# Shaping an antibody to a phage protein

An arginine projects from a strand of the target, a phage protein, into the light-chain loops of an antibody Fv. The heavy chain meets a lysine and a largely hydrophobic patch. All structures and shifts in binding here are computed, not measured.

Target: MKTPHRIKLYIDKGTPKYNPTTGEYEQVEGMYKVVPCFVNAISQSKVFEEYGDRTQKVIVCRFNQEQVSFVQAEYQGALYEPVEAIDAPIKGSVRLRKVVE

Starting binder: VH: QVQLVQSGAEVKKPGSSVKVSCKASGYTFSNSEISWVRQAPGQGLEYLGYIIPLVSFTNYNDKFKGRVTITADKSTSTAYMELSSLRSEDTAVYYCARGQSVNNPSPFDVWGQGTMVTVSS VL: DVVMTQSPLSLPVTLGQPASISCRSSQSLDDPDFPPELYWFQQRPGQSPRRLIYKVSNRDSGVPDRFSGSGSGTDFTLKISRVEAEDVGVYYCMQSSEYPDTFGQGTKLEIK

Computed backbone of the complex, before any changes:
């Protein structure tokens, strides 16, 4: 399978660190890996059928090799999370939904 | 300050196995990949695979799949590469190198000193 | 596997003169979201490889500014603006855009 796309997989979320200059905790980027993949978007109509929310963006990410489990991903400048929590290495593909604020 | 120190040279017979160690210091071992690369005498560099010690995840070059095993011991900050069913063409210097980490998003920024493995009858 | 082809394989250079090493990949390393995963390493005689350039054009800490990298698609170049005696060694390009990571054959730089 061709893997023309690249995705950043966050293996953990970084531990916030205190900044004494600002007096606030700042989010620190966690361990991540950029991996080759093949990404397809799921159509809006299929998203509505399966998840009941037409505004939710869901992508399928397919890998040629077994991939490390991850908690979030970044693709094309947007943050995604697995539709279902991943406890083991990924064999094949995973569905990711766009994180909304 | 970041260092990768490898085990000493080995001479092996065909059909046997070798296990090379790579001890890390000067950084948080679990927060980065350890990759393995080899170089046959007078030849270029060849990638073997990596481990992510944080979650014990490994990935191997298909050329060596089935013969290579990469492990890590977080308590000693040491990665291991074991190559089985050795052949004469496996004679090479084996390097470990640090892969992607929280502080360095690009691979192979630090290399071990290399371990010569000679496979001969 | 992505094949990385370097030229020249042997590069004799007069001290103080420029040097240029070409690296060509068998497929494009371009991606709309990420820089090409193209790296340059220097291996001095008897030593481990040392990373010089990461992601096409970024010099590592401690690498002299006479080293520069450039390129896109399938064609990448390492340049040394003024070769010094300590630059003797073998230079490798590597791609990490596709599994597995693959290296060029190496370019041996010598002072003539």
């Amino acid at each position: 399978m061709k893997t023309p796309h690249r995705i950043k997989l966050y293996i953990d979320k970084g531990t916030p660190k205190y900044n004494p200059t600002t007096g606030e905790y700042e989010q620190v980027e966690g361990m991540y890996k950029v991996v080759p993949c093949f990404v397809n978007a799921i159509s809006q109509s299929k998203v509505f059928e399966e998840y009941g929310d037409r505004t939710q963006k869901v992508i399928v990410c397919r890998f040629n090799q077994e991939q490390v489990s991850f908690v979030q991903a970044e693709y094309q400048g947007a943050l995604y999370e697995p539709v279902e929590a991943i406890d083991a290495p990924i064999k094949g593909s995973v569905r990711l939904r766009k994180v909304v604020e | 300050q970041v260092q990768l120190v490898q085990s000493g040279a080995e001479v092996k017979k065909p059909g046997s196995s070798v296990k090379v160690s790579c001890k890390a210091s000067g950084y948080t071992f679990s927060n980065s990949e350890i990759s393995w690369v080899r170089q046959a005498p007078g030849q270029g560099l060849e990638y073997l695979g990596y481990i992510i010690p944080l979650v014990s995840f490994t990935n191997y070059n298909d050329k060596f799949k089935g013969r290579v095993t990469i492990t890590a011991d977080k308590s000693t900050s040491t990665a291991y590469m074991e190559l089985s069913s050795l052949r004469s063409e496996d004679t090479a210097v084996y390097y470990c190198a640090r892969g992607q980490s929280v502080n360095n998003p690009s691979p192979f920024d630090v290399w071990g000193q290399g371990t010569m493995v000679t496979v001969s009858s | 596997d992505v094949v990385m082809t370097q030229s020249p394989l042997s590069l004799p250079v007069t001290l103080g003169q420029p040097a240029s090493i070409s690296c060509r990949s068998s497929q494009s390393l371009d991606d709309p979201d990420f820089p090409p995963e193209l790296y340059w390493f220097q291996q001095r005689p008897g030593q481990s490889p040392r990373r010089l350039i990461y992601k096409v054009s970024n010099r590592d800490s401690g690498v002299p500014d006479r080293f520069s990298g450039s390129g896109s698609g399938t064609d990448f170049t390492l340049k040394i603006s003024r070769v010094e005696a300590e630059d003797v060694g073998v230079y490798y390009c590597m791609q990490s855009s596709e599994y597995p990571d693959t290296f060029g054959q190496g370019t041996k730089l010598e002072i003539k």

Numbering is sequential along each chain. Binder residues are marked heavy or light; all others are the target's. Each step modifies the reference, the best design so far, and only improvements carry forward.

## The light chain at Arg6 and the heavy-chain face

Step 1. Is light S97E a help, a hindrance, or neither?

Prediction: A hindrance. Light Ser97, in CDR-L3, hydrogen-bonds to Arg6 through its backbone. Glutamate might seem a natural partner for arginine, but the variant cannot be placed reliably, leaving the loss unexplained.

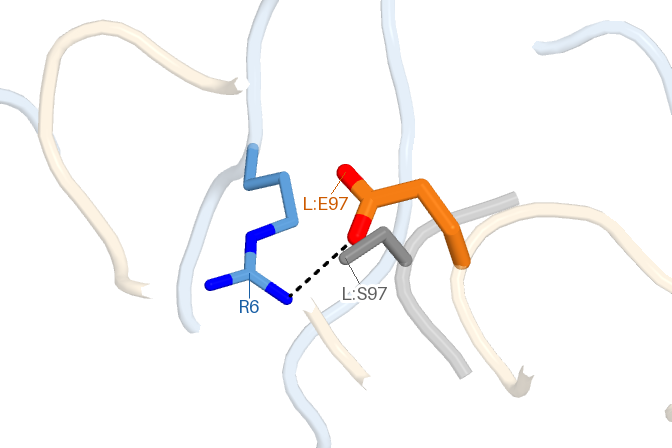
Light S97E beside Arg6, with the old side chain gray, the new orange and the target blue. Throughout, dashed lines are the polar contacts of just the one model drawn; the discussion ignores those that don't recur across predictions.

Step 2. Does heavy F57Y + heavy Q100R outperform the reference?

Prediction: No, it falls far short. Heavy Phe57 (CDR-H2) rests against Glu66, Gln67, Val68 and Pro89, while heavy Gln100 (CDR-H3) skims Met31 through Val34. Arginine might repel Lys33, but no dependable complex emerges to show this.

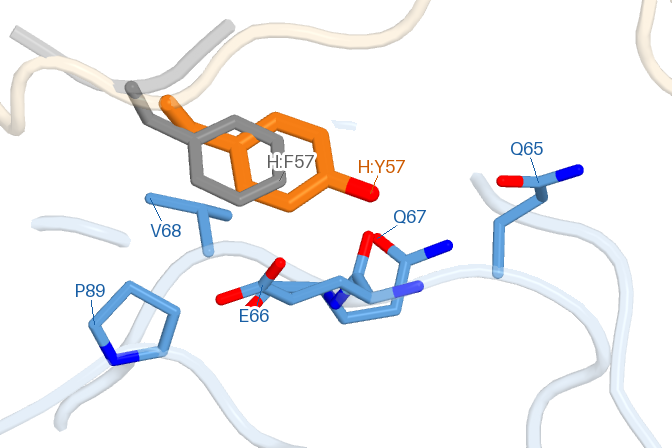
Heavy F57Y overlaid on the earlier pose, near Glu66, Gln67, Val68 and Pro89.

Step 3. What does heavy S56D + light S97N do to binding?

Prediction: Nothing notable. Heavy position 56 makes no lasting contact either way. Light Asn97 leans against Arg6 and keeps the backbone bond, which does not require serine.

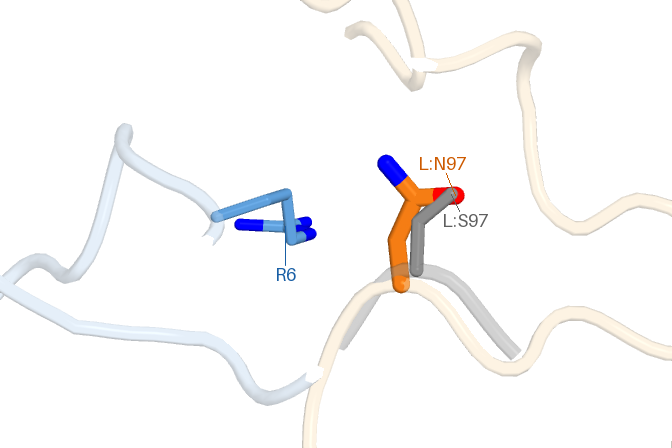
Light S97N beside Arg6.

Step 4. Would heavy L54V + heavy F57Y raise or lower binding?

Prediction: Lower it, most likely by a lot. Heavy Leu54 only grazes Ile11, Asp12 and Met31, and the new contacts are uncertain. The tyrosine recurs from step 2, but neither step isolates it.

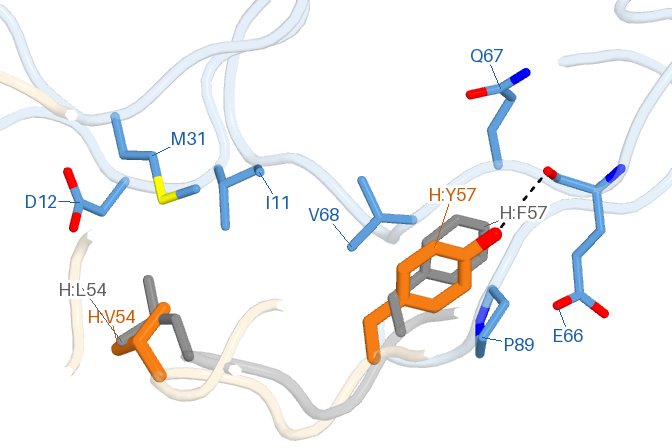
Heavy L54V + heavy F57Y with Ile11, Met31, Glu66 and Val68.

Step 5. Say we introduce heavy I52R + heavy N59Q + light D33Q. Gain, loss, or no real change?

Prediction: A large loss. In the reference, heavy Ile52 touches Ile11, Met31 and Val68, heavy Asn59 bonds to Glu66's backbone, and light Asp33 meets Gln76. Charge may suit the hydrophobic patch poorly, though the variant's placement is unresolved.

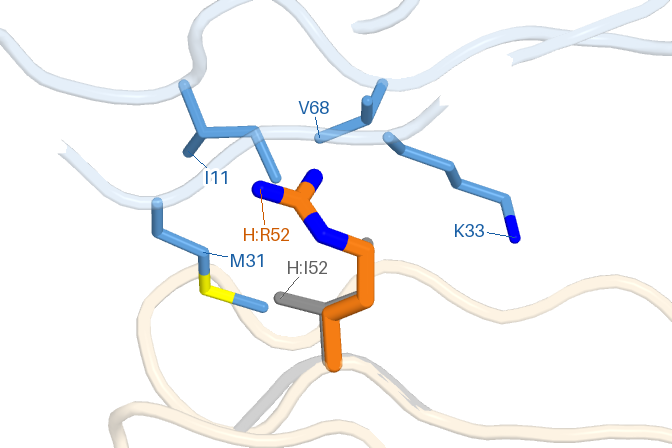
Heavy I52R overlaid on the earlier pose, among Ile11, Met31, Lys33 and Val68.

Step 6. Should heavy Q100F be considered a downgrade?

Prediction: Yes, a severe one. Glutamine merely brushes the strand around Lys33, yet phenylalanine yields no convincing complex. This position may lack room for a ring or need a polar group.

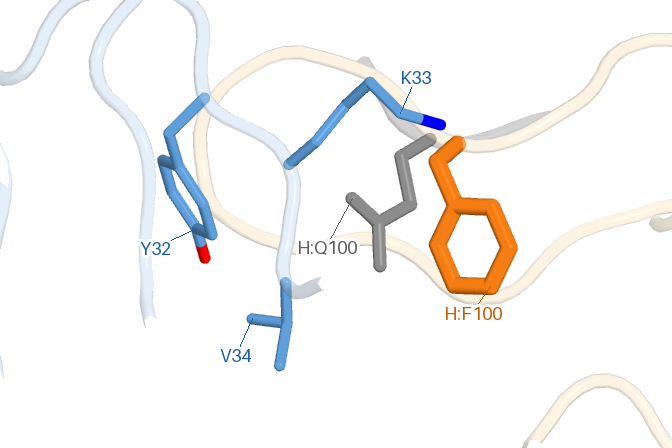
Heavy Q100F beside Tyr32, Lys33 and Val34.

Step 7. What is the verdict on heavy Y50W + heavy F57W + light D31N: help, hindrance, or neither?

Prediction: A major hindrance. The original residues meet Lys33, the Val68 patch and Arg6, respectively. The bulkier tryptophans may crowd the interface, but there is no trustworthy structure to check.

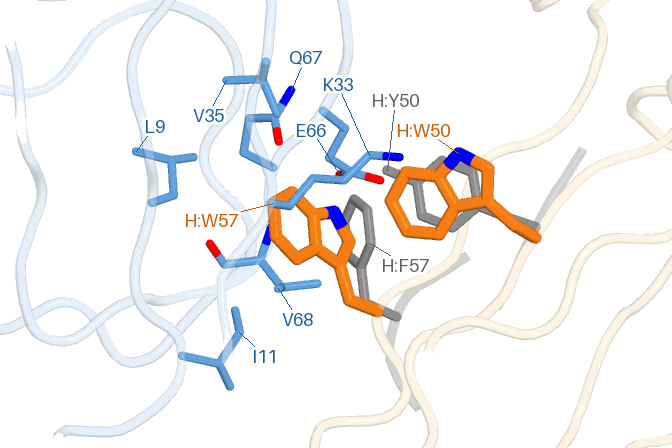
Heavy Y50W + heavy F57W with Ile11, Lys33, Glu66 and Val68.

## The light-chain loops

Step 8. Is it correct that light D31E outperforms the reference?

Prediction: No, they are on par. The longer CDR-L1 acid forms a salt bridge with Arg6 while light Glu98 loses its own. Heavy-chain contacts also shift around Met31 and Val34, and the exchanges may cancel.

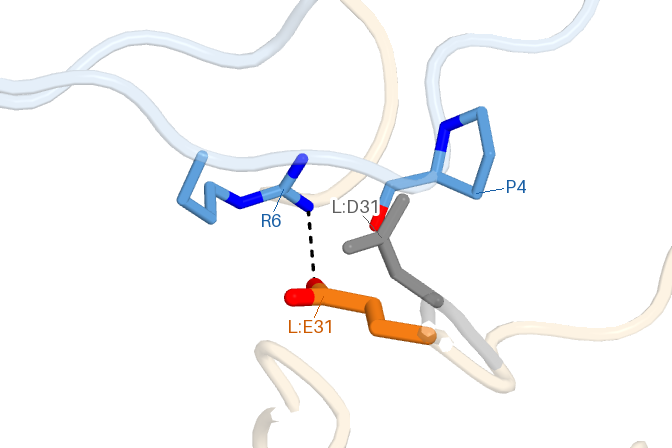
Light D31E near Pro4 and Arg6, with the old binder overlaid on the new pose.

Step 9. How does light D33P affect binding?

Prediction: It weakens binding greatly. Light Asp33 lies against Gln76; with proline, the binder finds no clear placement. Proline restricts the backbone and may distort CDR-L1.

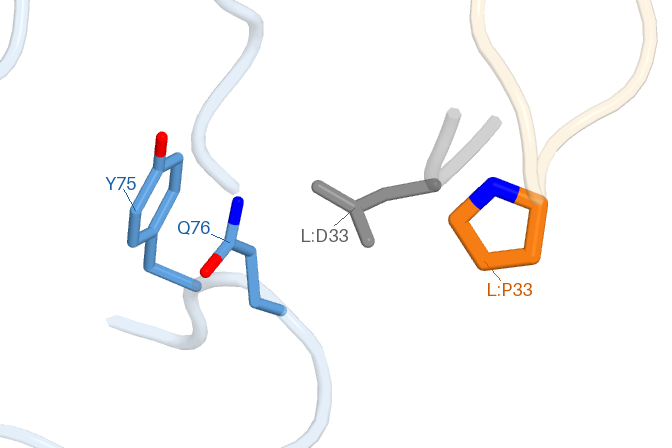
Light D33P overlaid on the earlier pose, near Tyr75 and Gln76.

Step 10. Should we expect light F34Y + light S97T to raise or lower binding?

Prediction: Probably neither. Tyrosine covers Arg6 and Val34 as phenylalanine does, and threonine preserves the backbone bond to Arg6.

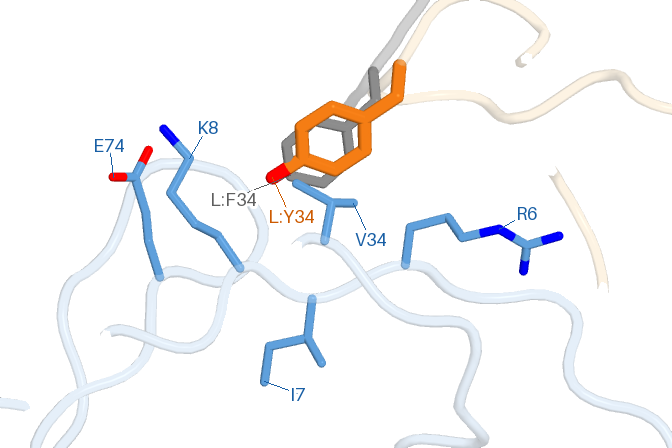
Light F34Y with Arg6, Lys8 and Val34.

Step 11. Suppose we make light E98Q. Gain, loss, or no real change?

Prediction: Gain. Glutamine gives up the Arg6 salt bridge, keeps a hydrogen bond to Thr3 and adds one to that residue's backbone. An amide can donate hydrogen bonds where a carboxylate cannot, which may explain the benefit. This becomes the reference.

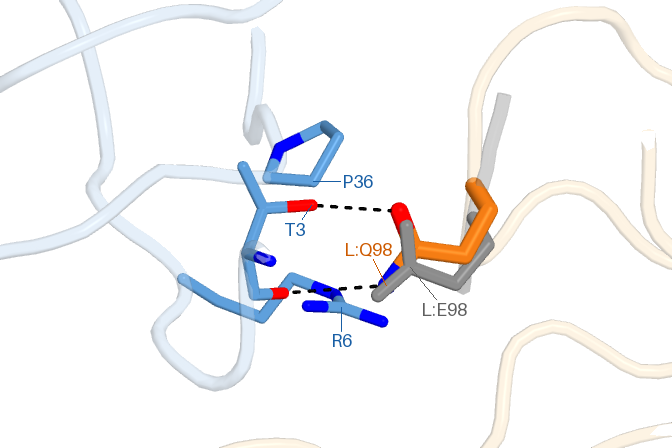
Light E98Q with Thr3, Arg6 and Pro36.

## The heavy-chain loops around Met31

Step 12. Is heavy N31R + heavy F57Y + heavy S101L a downgrade?

Prediction: No, an upgrade, and all three carry forward. Heavy Arg31 (CDR-H1) goes beyond asparagine's faint touch on Met31, adding a salt bridge to Asp12 and a bond to Glu29's backbone. Heavy Tyr57 stays on its patch and bonds to Glu66's backbone. Where serine has no stable contact, heavy Leu101 lies against Met31 and Lys33 and pairs backbones with Tyr32. Heavy Ile52 loses its close packing. No change earns sole credit, but tyrosine is evidently acceptable in this company.

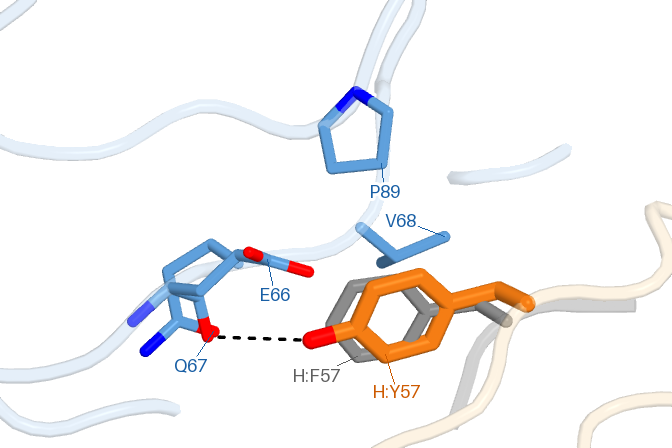
Heavy F57Y with Glu66, Gln67, Val68 and Pro89.

Step 13. Does heavy S30T + heavy N103S help, hinder, or neither?

Prediction: Neither, really. Heavy position 30 still only grazes Met31. Heavy Ser103 keeps the backbone bond to Glu29 and trades packing for another hydrogen bond, apparently an even exchange.

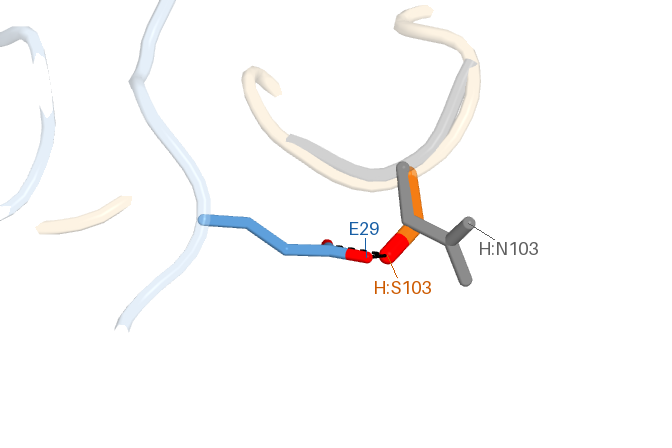
Heavy N103S beside Glu29.

Step 14. Does heavy I52V + heavy L101I + light D31N beat the reference?

Prediction: No, it underperforms badly. Heavy Val52 no longer brushes Lys33 or Val68, and heavy Ile101 keeps Met31 and Tyr32 but loses Lys33. Light Asn31 still meets Arg6, now without a complementary charge, and light Gln98 loses its bond to Thr3's backbone. Poorer fit and weaker attraction may both contribute.

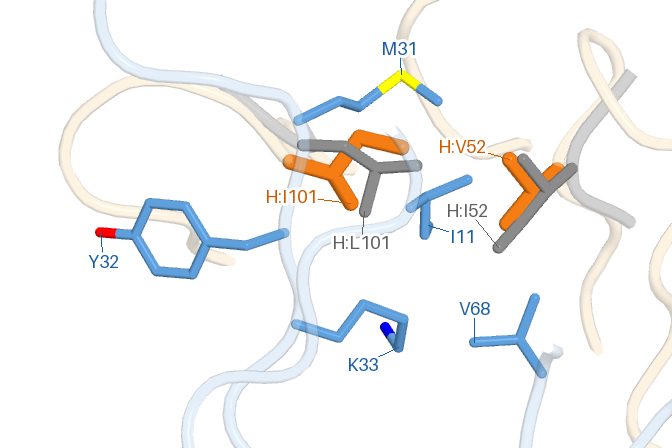
Heavy I52V + heavy L101I with Ile11, Met31, Tyr32, Lys33 and Val68.

## CDR-H2 and CDR-L3 around Glu66

Step 15. What happens to binding with heavy N59D + light D31E?

Prediction: It weakens. Heavy Asp59 loses the bond to Glu66's backbone and may repel that acid. Light Glu31 bridges to Arg6, while light Gln98 releases Thr3's backbone. Since light D31E alone is neutral in step 8, suspicion falls on the aspartate, although the reference differs.

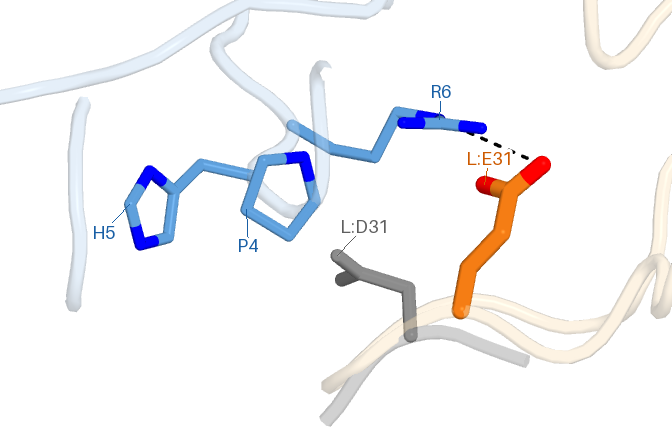
Light D31E with Pro4, His5 and Arg6.

Step 16. Would heavy L54G + light Y99D raise or lower binding?

Prediction: Raise it, most likely. Light Asp99 keeps tyrosine's contact with Gln65 and adds a hydrogen bond to Gln67. Heavy Gly54 gives up Met31, and heavy Val102 leaves Glu29. The new bond or a more flexible CDR-H2 may outweigh those losses. Both changes join the reference.

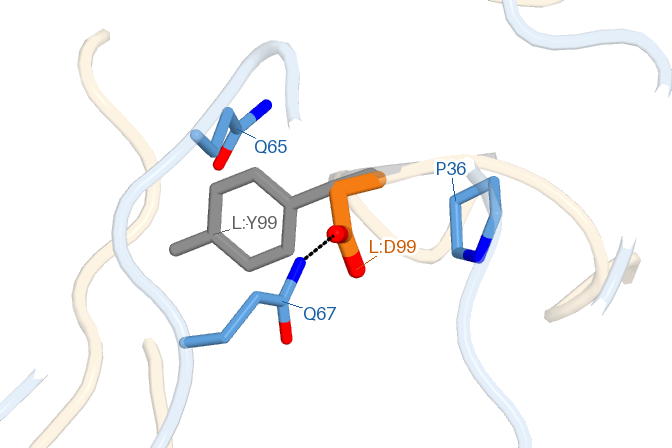
Light Y99D with Pro36, Gln65 and Gln67.

Step 17. Say we build in heavy R31N + heavy Y57F + light S97N. Gain, loss, or no real change?

Prediction: No real change. Polar links to Asp12, Glu29, Glu66 and Arg6 disappear, while packing against Met31 and the Val68 patch survives. Those links may matter less than they appear to, hinting that heavy Leu101 contributes to step 12's gain.

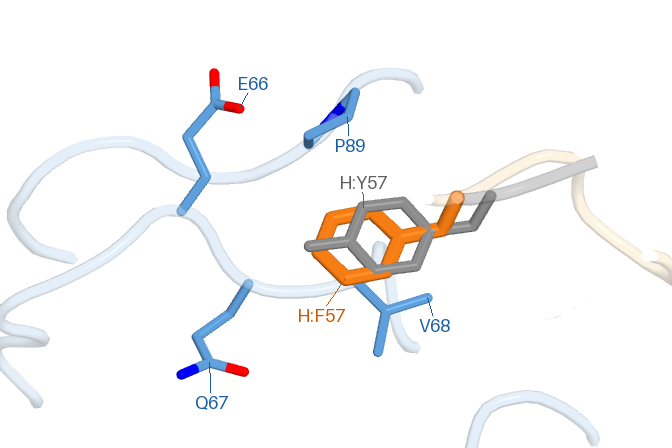
Heavy Y57F with Glu66, Gln67, Val68 and Pro89.

Step 18. Does heavy Y57R + heavy V102I count as a downgrade?

Prediction: Yes. Heavy Arg57 retains Val68 and bonds to Ser69 but loses Glu66, Gln67 and Pro89. Heavy Ile102 meets Met31 as valine does. Losing the ring's broad contact plausibly outweighs the additions, including a salt bridge from heavy Lys65 to Glu66.

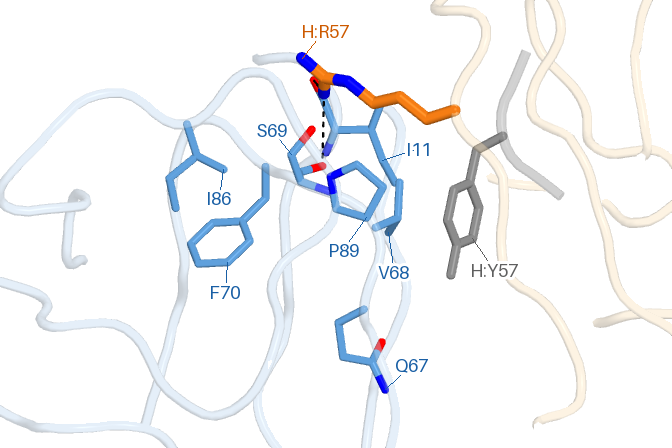
Heavy Y57R with Gln67, Val68, Ser69 and Pro89.

## The whole interface

The best design comes from step 16 and carries heavy N31R + L54G + F57Y + S101L and light E98Q + Y99D. It is predicted to bind far better than the start, with moderate confidence in the modelled interface.

Final binder: VH: QVQLVQSGAEVKKPGSSVKVSCKASGYTFSRSEISWVRQAPGQGLEYLGYIIPGVSYTNYNDKFKGRVTITADKSTSTAYMELSSLRSEDTAVYYCARGQLVNNPSPFDVWGQGTMVTVSS VL: DVVMTQSPLSLPVTLGQPASISCRSSQSLDDPDFPPELYWFQQRPGQSPRRLIYKVSNRDSGVPDRFSGSGSGTDFTLKISRVEAEDVGVYYCMQSSQDPDTFGQGTKLEIK

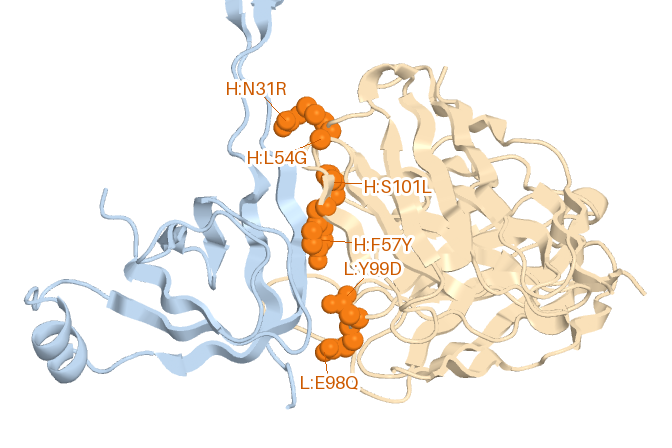
The final complex, target pale blue and binder pale orange, with side chains that differ from the start as orange spheres.

On the heavy chain, the predictions favor phenylalanine or tyrosine at 57 over Val68 and Pro89, asparagine at 59, and leucine at 101 along Met31 to Lys33. Heavy Glu33 and heavy Tyr50 hold Lys33 through charge and packing. None of these positions is tested alone.

On the light chain, they favor an acid at 31 and an aromatic ring at 34 around Arg6, a small neutral polar residue at 97, and glutamine at 98 facing Thr3, the only gain traced to a single change. Light Asp99 is favored together with heavy Gly54.

They argue against light Glu97, light Pro33 and heavy Phe100. Less certainly, because the evidence comes from combinations, they discourage arginine at heavy 52, 57 or 100, aspartate at heavy 59, and paired tryptophans at heavy 50 and 57.